The target was a DUF2767 domain-containing protein from Budvicia aquatica.

Target sequence: MVAFPFSGNATIHHSLFILFVIYGRVMMSIENIKFMQDERCRIIGKAVCRLNTLGMEISRETIINTLHILISETDDVKLQQGIQQSIDMFIITNGKFN

Starting nanobody, numbered sequentially rather than by an antibody scheme: QVQLQESGGGLVQAGGSLRLSCVASGRISSFSSMVWFRQAPGKERKFVAAITRVGISYAESVKGRFTISRDNAKNTVHLQMNSLKPEDTAVYYCHSFDSVTGSKYWGKGTQVTVSS

All the structures and binding outcomes here came from computation, and none was measured in an experiment.

With p.Gly102Thr introduced, the predicted affinity of the binder for the target rose. Gly102, in the binder's CDR3 loop, had only grazed the target's Val77 and Gln80, whereas threonine packed against Val77 and Gln81. Glycine has no side chain to offer a surface, and threonine's short, branched one, part methyl and part hydroxyl, plausibly suited a spot where a greasy valine sat beside a polar glutamine. This variant became the baseline, the design on which further swaps were made and against which they were judged.

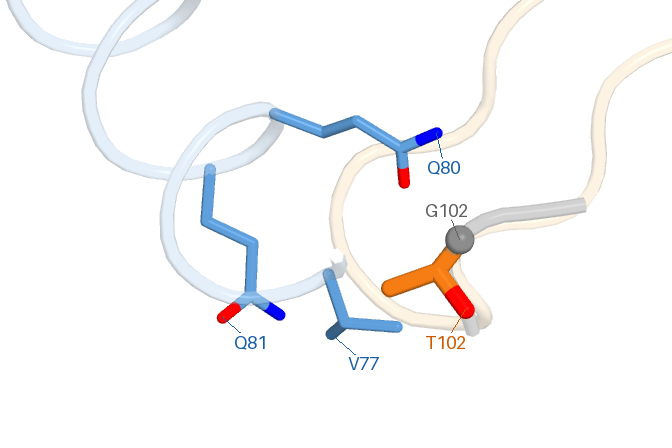
p.Gly102Thr near the target's Val77, Gln80 and Gln81, with the old side chain in gray, the new one in orange and target residues in blue. Only one of the repeated predictions is pictured each time, with dashes for its possible hydrogen bonds; some don't hold up in repeat predictions, and the text doesn't count them.

Making p.Phe97Tyr in this binder sent predicted binding up. Both rings, also in CDR3, packed against the same target residues, Ile71, Gln80 and Gln84, while the binder's nearby Ser99 stopped packing on Gln84. Those contacts did not explain the gain. Tyrosine keeps the aromatic ring and adds a hydroxyl, which may have been more comfortable among glutamines, though no new hydrogen bond appeared. Tyr97 joined Thr102 in the baseline.

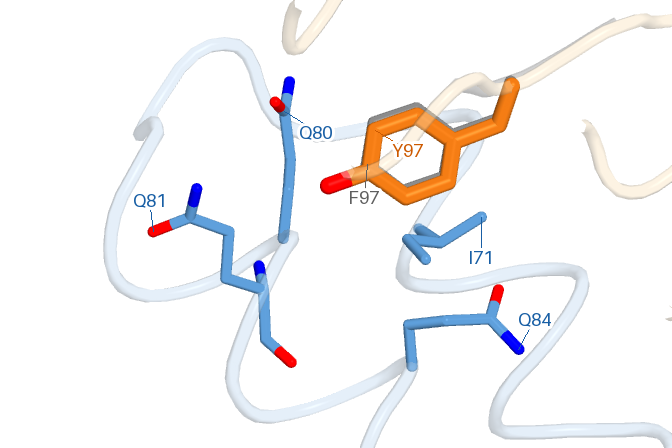
p.Phe97Tyr with the target's Ile71, Gln80, Gln81 and Gln84.

When p.Thr102Gly was applied, the modelled association with the target weakened. Going back to glycine removed the packing on the target's Val77 and Gln81 and left only a light brush with Val77 and Gln80. Threonine had now beaten glycine with either aromatic residue at binder position 97, which supported the idea that its side chain was doing useful work. Thr102 stayed.

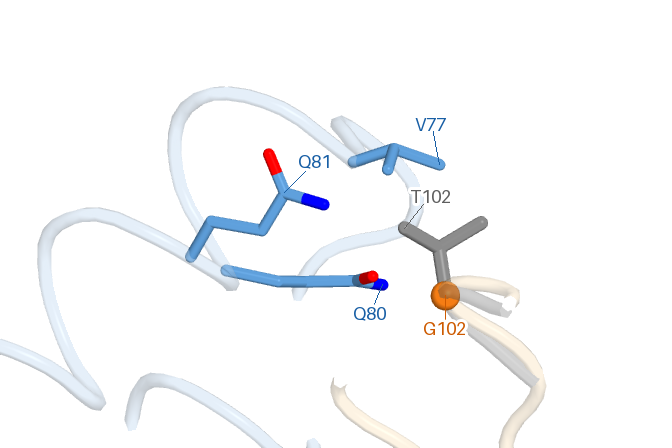
p.Thr102Gly beside the target's Val77, Gln80 and Gln81.

With p.Ser33Glu in place, predicted affinity fell sharply. Ser33, in the binder's CDR1, had formed a hydrogen bond with the target's Gln84, and glutamate hardly reached that residue at all. Glutamate can accept hydrogen bonds, but it is longer than serine and carries a charge that is costly to shield from water. It was probably a poor fit for a space that had suited a small, neutral group, and the baseline kept its serine.

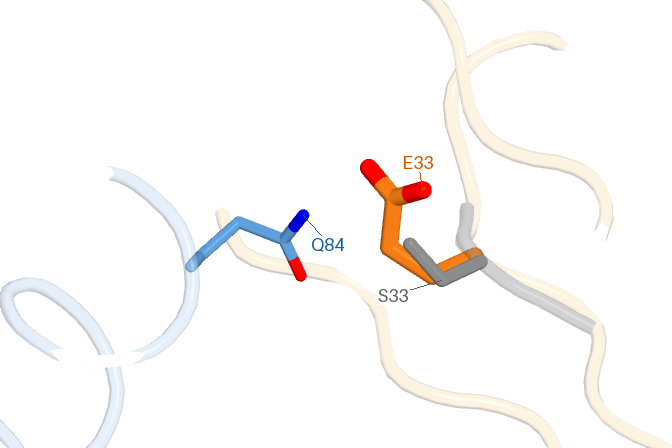
p.Ser33Glu and the target's Gln84.

Swapping in p.Ala59Ser left computed binding about where it was. This position, at the end of the binder's CDR2, made only glancing contact with the target's Asn65 as either alanine or serine. The added hydroxyl found no partner on the target, as might be expected of a small change at the rim of an interface. The swap was not carried forward.

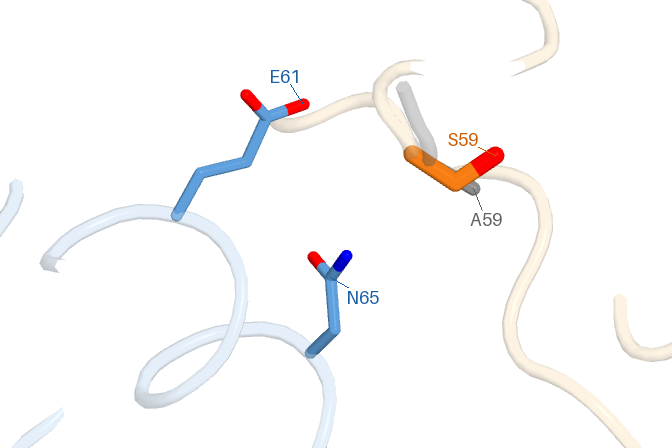
p.Ala59Ser near the target's Glu61 and Asn65.

Once p.Thr52Ile was applied, the binder's predicted hold on the target weakened. Thr52, in CDR2, had sat loosely among the target's His68, Gln84, Asp88 and Ile91. Isoleucine packed against Ile91, but over in CDR3 the binder's Ser99 lost its backbone hydrogen bond to the target's Gln81. Most of the target residues around position 52 were polar, so a purely hydrocarbon side chain may have satisfied one neighbor at the expense of the rest. The baseline was unchanged.

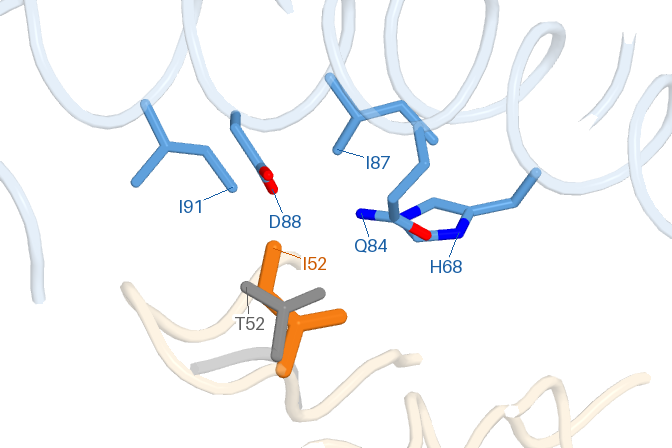
p.Thr52Ile among the target's His68, Gln84, Ile87, Asp88 and Ile91.

With p.Ser57Leu introduced, the modelled affinity dropped. The binder's Ser57, in CDR2, had lain just within reach of the target's Ile64, His68 and Ile91. Leucine packed against the target's Met56, Asn65 and Ile69 instead, but it did so with the whole binder docked differently. The new contacts therefore could not be counted as additions to the old interface, and the shift suggested that the bulkier side chain fitted poorly in the original arrangement. Ser57 was retained.

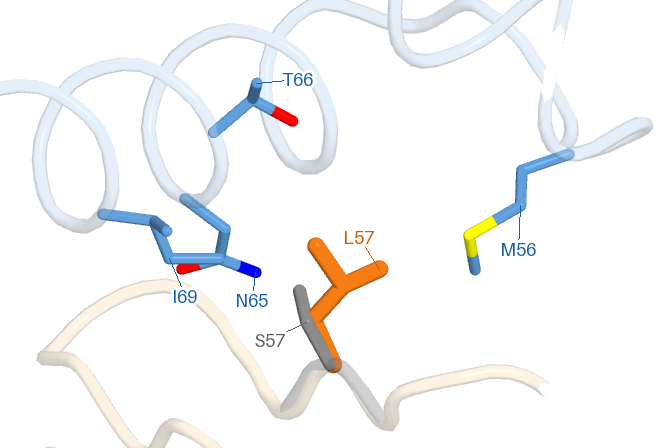
p.Ser57Leu with the target's Met56, Asn65, Thr66 and Ile69, the old binder laid onto the new pose.

Making p.Arg53Tyr sent predicted binding down. Arg53, in the binder's CDR2, had formed a salt bridge with the target's Asp88, which tyrosine only skimmed. The backbone hydrogen bond from the binder's Ser99 to the target's Gln81 also disappeared. Tyrosine is large and can donate a hydrogen bond, but it has no positive charge to pair with an aspartate, and that was the likeliest reason for the decline. The baseline kept arginine.

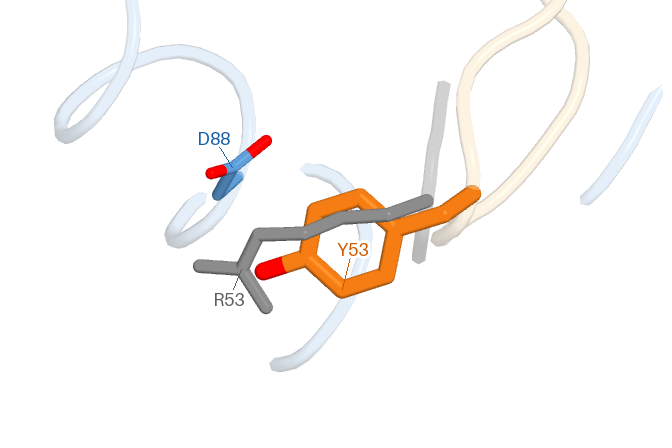
p.Arg53Tyr and the target's Asp88.

When p.Ser33Tyr was applied, the expected interaction with the target weakened greatly. In place of the complex in which the binder's Ser33 bonded to the target's Gln84, there was no reliable docked structure, so tyrosine's contacts could not be read. A charged replacement and an aromatic one had now both fared badly here. Both were much larger than serine, which pointed to limited room as the common problem. Ser33 stayed.

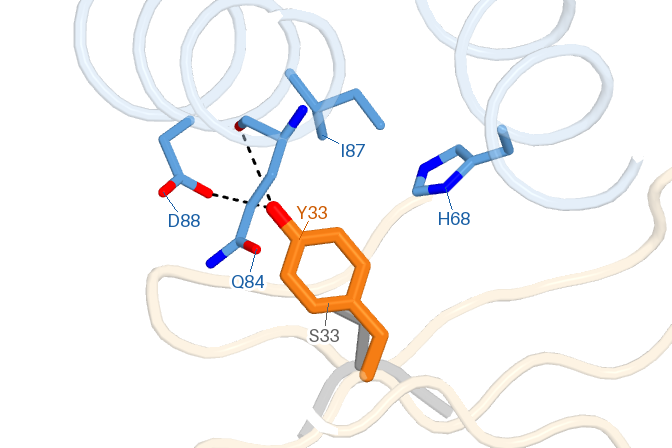
p.Ser33Tyr with the target's His68, Gln84, Ile87 and Asp88.

With p.Tyr97Arg introduced, predicted affinity fell steeply. The binder's Tyr97 had rested against the target's Ile71, Gln80 and Gln84, but the arginine variant could not be placed on the target with confidence. Phenylalanine and tyrosine both present a broad, rigid, neutral face. Arginine is flexible and charged, and probably could not reproduce that fit against an isoleucine and uncharged glutamines. The swap was discarded.

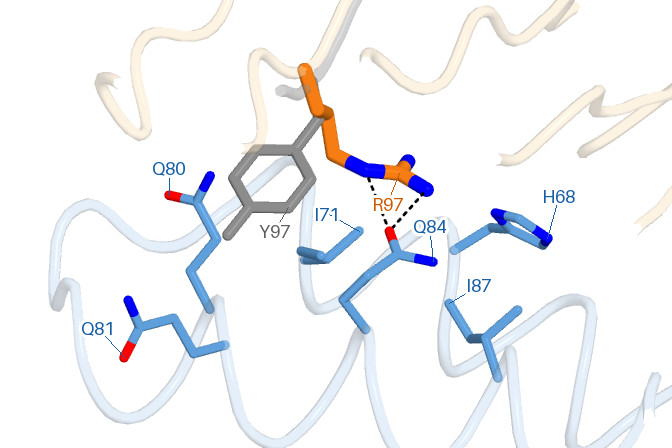
p.Tyr97Arg among the target's His68, Ile71, Gln80, Gln81, Gln84 and Ile87.

Putting p.Val35Leu into the binder drove computed binding far down. Val35, at the end of CDR1, had packed against the target's His68, and with leucine no dependable binding arrangement emerged. The swap looks mild, since both residues are hydrophobic, but leucine is longer and branches farther from the backbone. A snug fit against His68 may have left no space for that change of shape. The baseline kept valine.

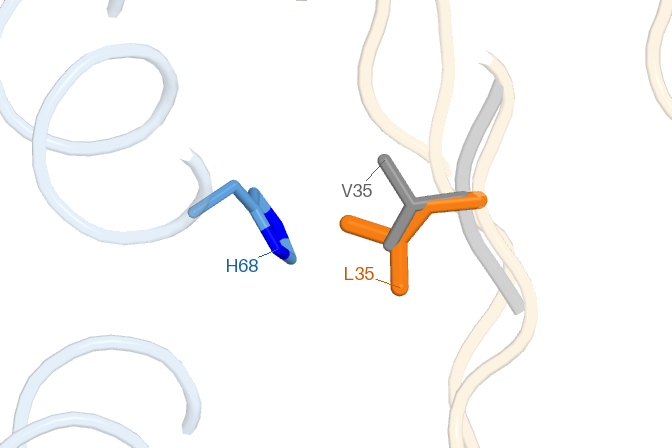
p.Val35Leu and the target's His68, with the variant laid onto the earlier design's pose.

When p.Lys104Asn was applied, the predicted grip on the target became much weaker. The binder's Lys104, in CDR3, had hydrogen-bonded to the backbone of the target's Ile71, Ser72 and Thr74 and formed a salt bridge with Asp75. The asparagine variant had no trustworthy docked position. Where a helix ends, as the target's did here, backbone carbonyls are left exposed and make a good site for a positive charge. Asparagine, short and neutral, presumably could supply neither the reach nor the charge, and Lys104 remained.

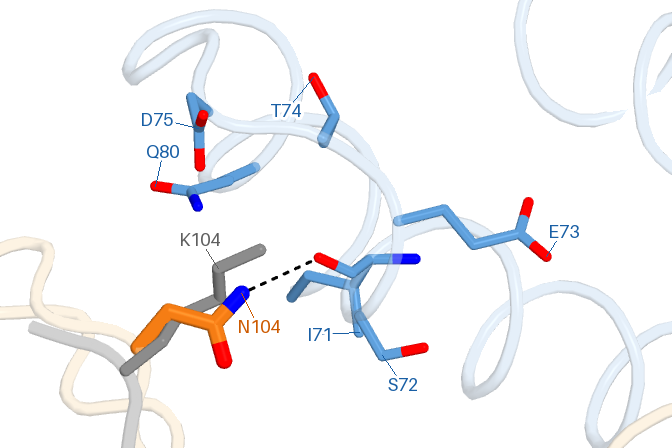
p.Lys104Asn beside the target's Ile71, Ser72, Glu73, Thr74, Asp75 and Gln80.

With p.Tyr97Asp in place, modelled affinity fell a long way. The ring that had packed on the target's Ile71, Gln80 and Gln84 was gone, and the model again failed to settle on a convincing complex. Aspartate is too small to cover the same surface and is strongly attracted to water. Since both a positive and a negative residue had done poorly at binder position 97, the site seemed to call for a neutral aromatic ring. Tyr97 stayed in the baseline.

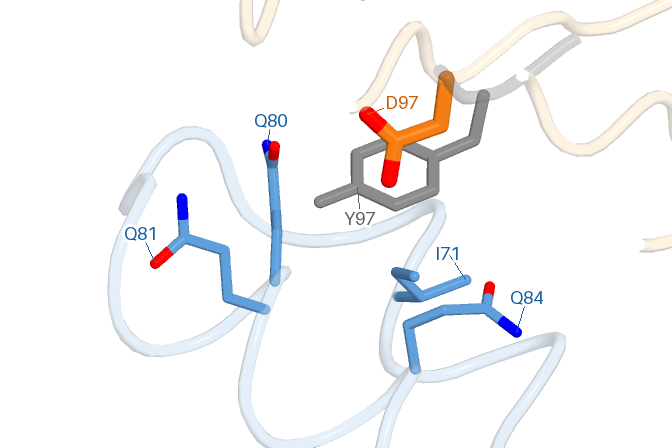
p.Tyr97Asp with the target's Ile71, Gln80, Gln81 and Gln84.

Making p.Ser99Gly lowered predicted binding. Ser99, in the binder's CDR3, had made a backbone hydrogen bond to the target's Gln81, while glycine kept no consistent contact with the target. Glycine has the same backbone groups, so the effect was probably indirect: without a side chain, the loop may have been too free to hold them in position. The swap was dropped.

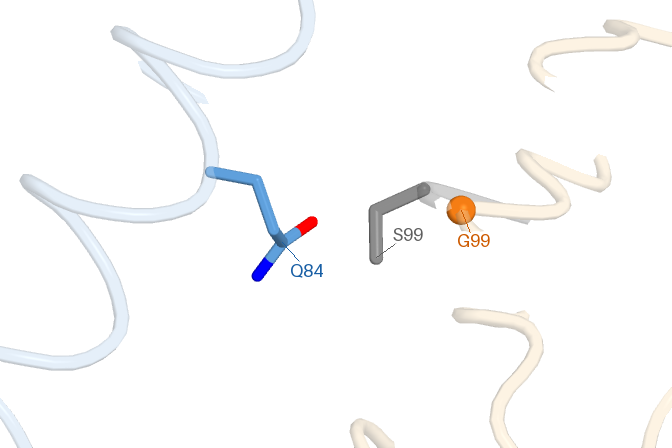
p.Ser99Gly near the target's Gln84.

When p.Thr52Asp was applied, the computed association with the target strengthened. Where the binder's threonine had made only faint contacts, aspartate hydrogen-bonded to the target's His68 and Gln84 and packed against Ile91. The gain came even though the new carboxylate lay near the target's like-charged Asp88 and the binder's Ser33 lost its hydrogen bond to Gln84.

Set beside the isoleucine result, this suggested that engaging the polar neighbors of position 52 mattered more than packing on Ile91 alone. It also hinted that Ser33 had been valuable more for its size than for its hydrogen bond. Asp52 entered the baseline, alongside Tyr97 and Thr102.

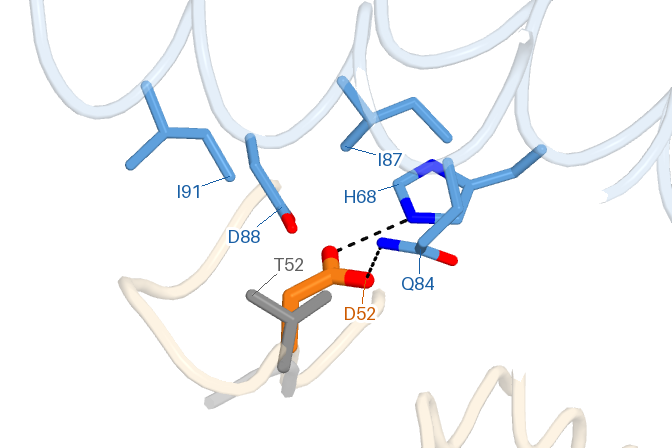
p.Thr52Asp among the target's His68, Gln84, Ile87, Asp88 and Ile91.

With p.Ser99Ala introduced, predicted affinity held roughly steady. In this baseline the binder's Ser99 made its backbone hydrogen bond to the target's Gln81 and was once more packing on Gln84, and alanine did both as well. The hydroxyl thus seemed dispensable. Together with the earlier glycine result, this implied that even a methyl group was enough to steady this part of the loop. With no clear gain, serine was kept.

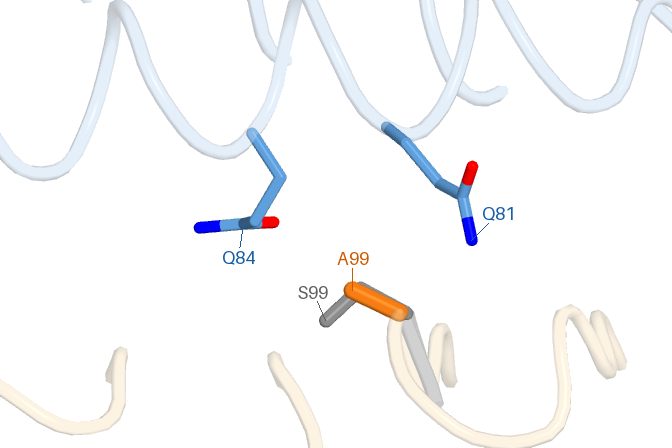
p.Ser99Ala with the target's Gln81 and Gln84.

Making p.Gly55His in the binder raised predicted binding. Gly55, in CDR2, had scarcely met the target's Ile91, whereas histidine packed against both Ile64 and Ile91, its ring apparently covering hydrophobic surface that glycine had left open.

The surrounding contacts shifted too. The binder's Ser57 began packing on the target's Glu61 and hydrogen-bonding to Asn65, and its Asp52 traded the hydrogen bond to His68 for packing against that residue. The binder's Val54 lost its packing on the target's Asp88 and Ile91. The benefit may therefore have come from the resettled loop as well as from the ring itself. His55 was kept.

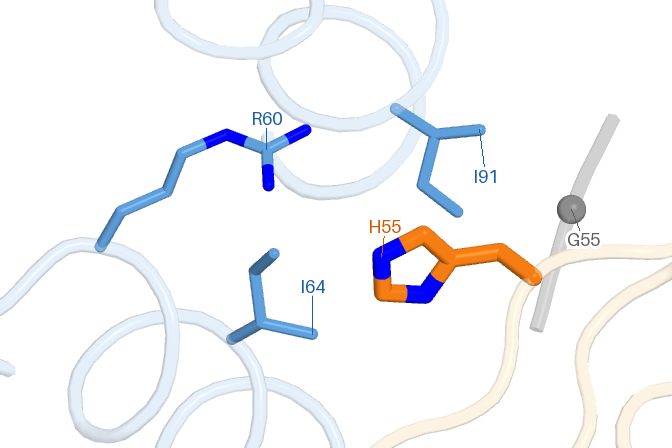
p.Gly55His near the target's Arg60, Ile64 and Ile91.

That variant was the best design overall, carrying p.Thr52Asp/p.Gly55His/p.Phe97Tyr/p.Gly102Thr. It was predicted to bind far better than the starting nanobody, and its interface was modelled with confidence.

Final sequence: QVQLQESGGGLVQAGGSLRLSCVASGRISSFSSMVWFRQAPGKERKFVAAIDRVHISYAESVKGRFTISRDNAKNTVHLQMNSLKPEDTAVYYCHSYDSVTTSKYWGKGTQVTVSS

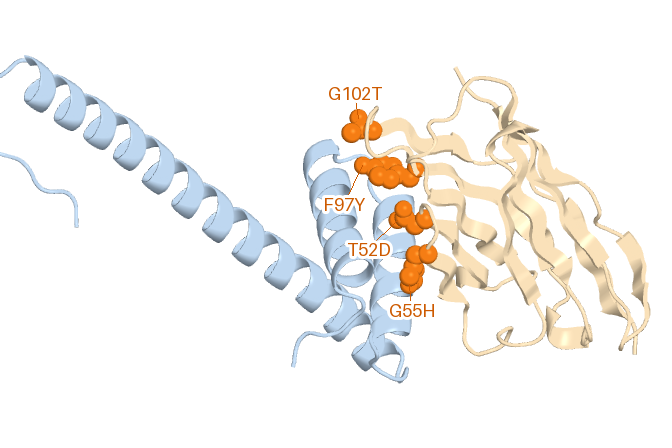
The whole final complex, with the target in pale blue, the binder in pale orange and the side chains that differ from the start as orange spheres.

For this largely helical site, the predictions favored a binder anchored by a neutral aromatic ring and well-placed positive charges. At binder position 97, tyrosine did best against the target's Ile71, Gln80 and Gln84. Lys104 served the target's exposed helix end and Asp75, while Arg53 paired with its Asp88. The binder's framework residues Phe37, Phe47 and Trp106 added packing along the target's Asn65 to Ser72 stretch, and its Lys63 paired with the target's Glu61, although none of these was varied.

Around those anchors, the predictions favored modest side chains matched to their neighbors: threonine at binder position 102 against the target's Val77 and Gln81, histidine at 55 against Ile64 and Ile91, and aspartate at 52 bonding to Gln84. They also favored keeping serine at binder positions 33 and 57, valine at 35, and serine or alanine at 99. The choices they disfavored were extra bulk at 33, 35 or 57, a charge in place of the ring at 97, isoleucine at 52, glycine at 99 or 102, and giving up the positive charge at 53 or 104.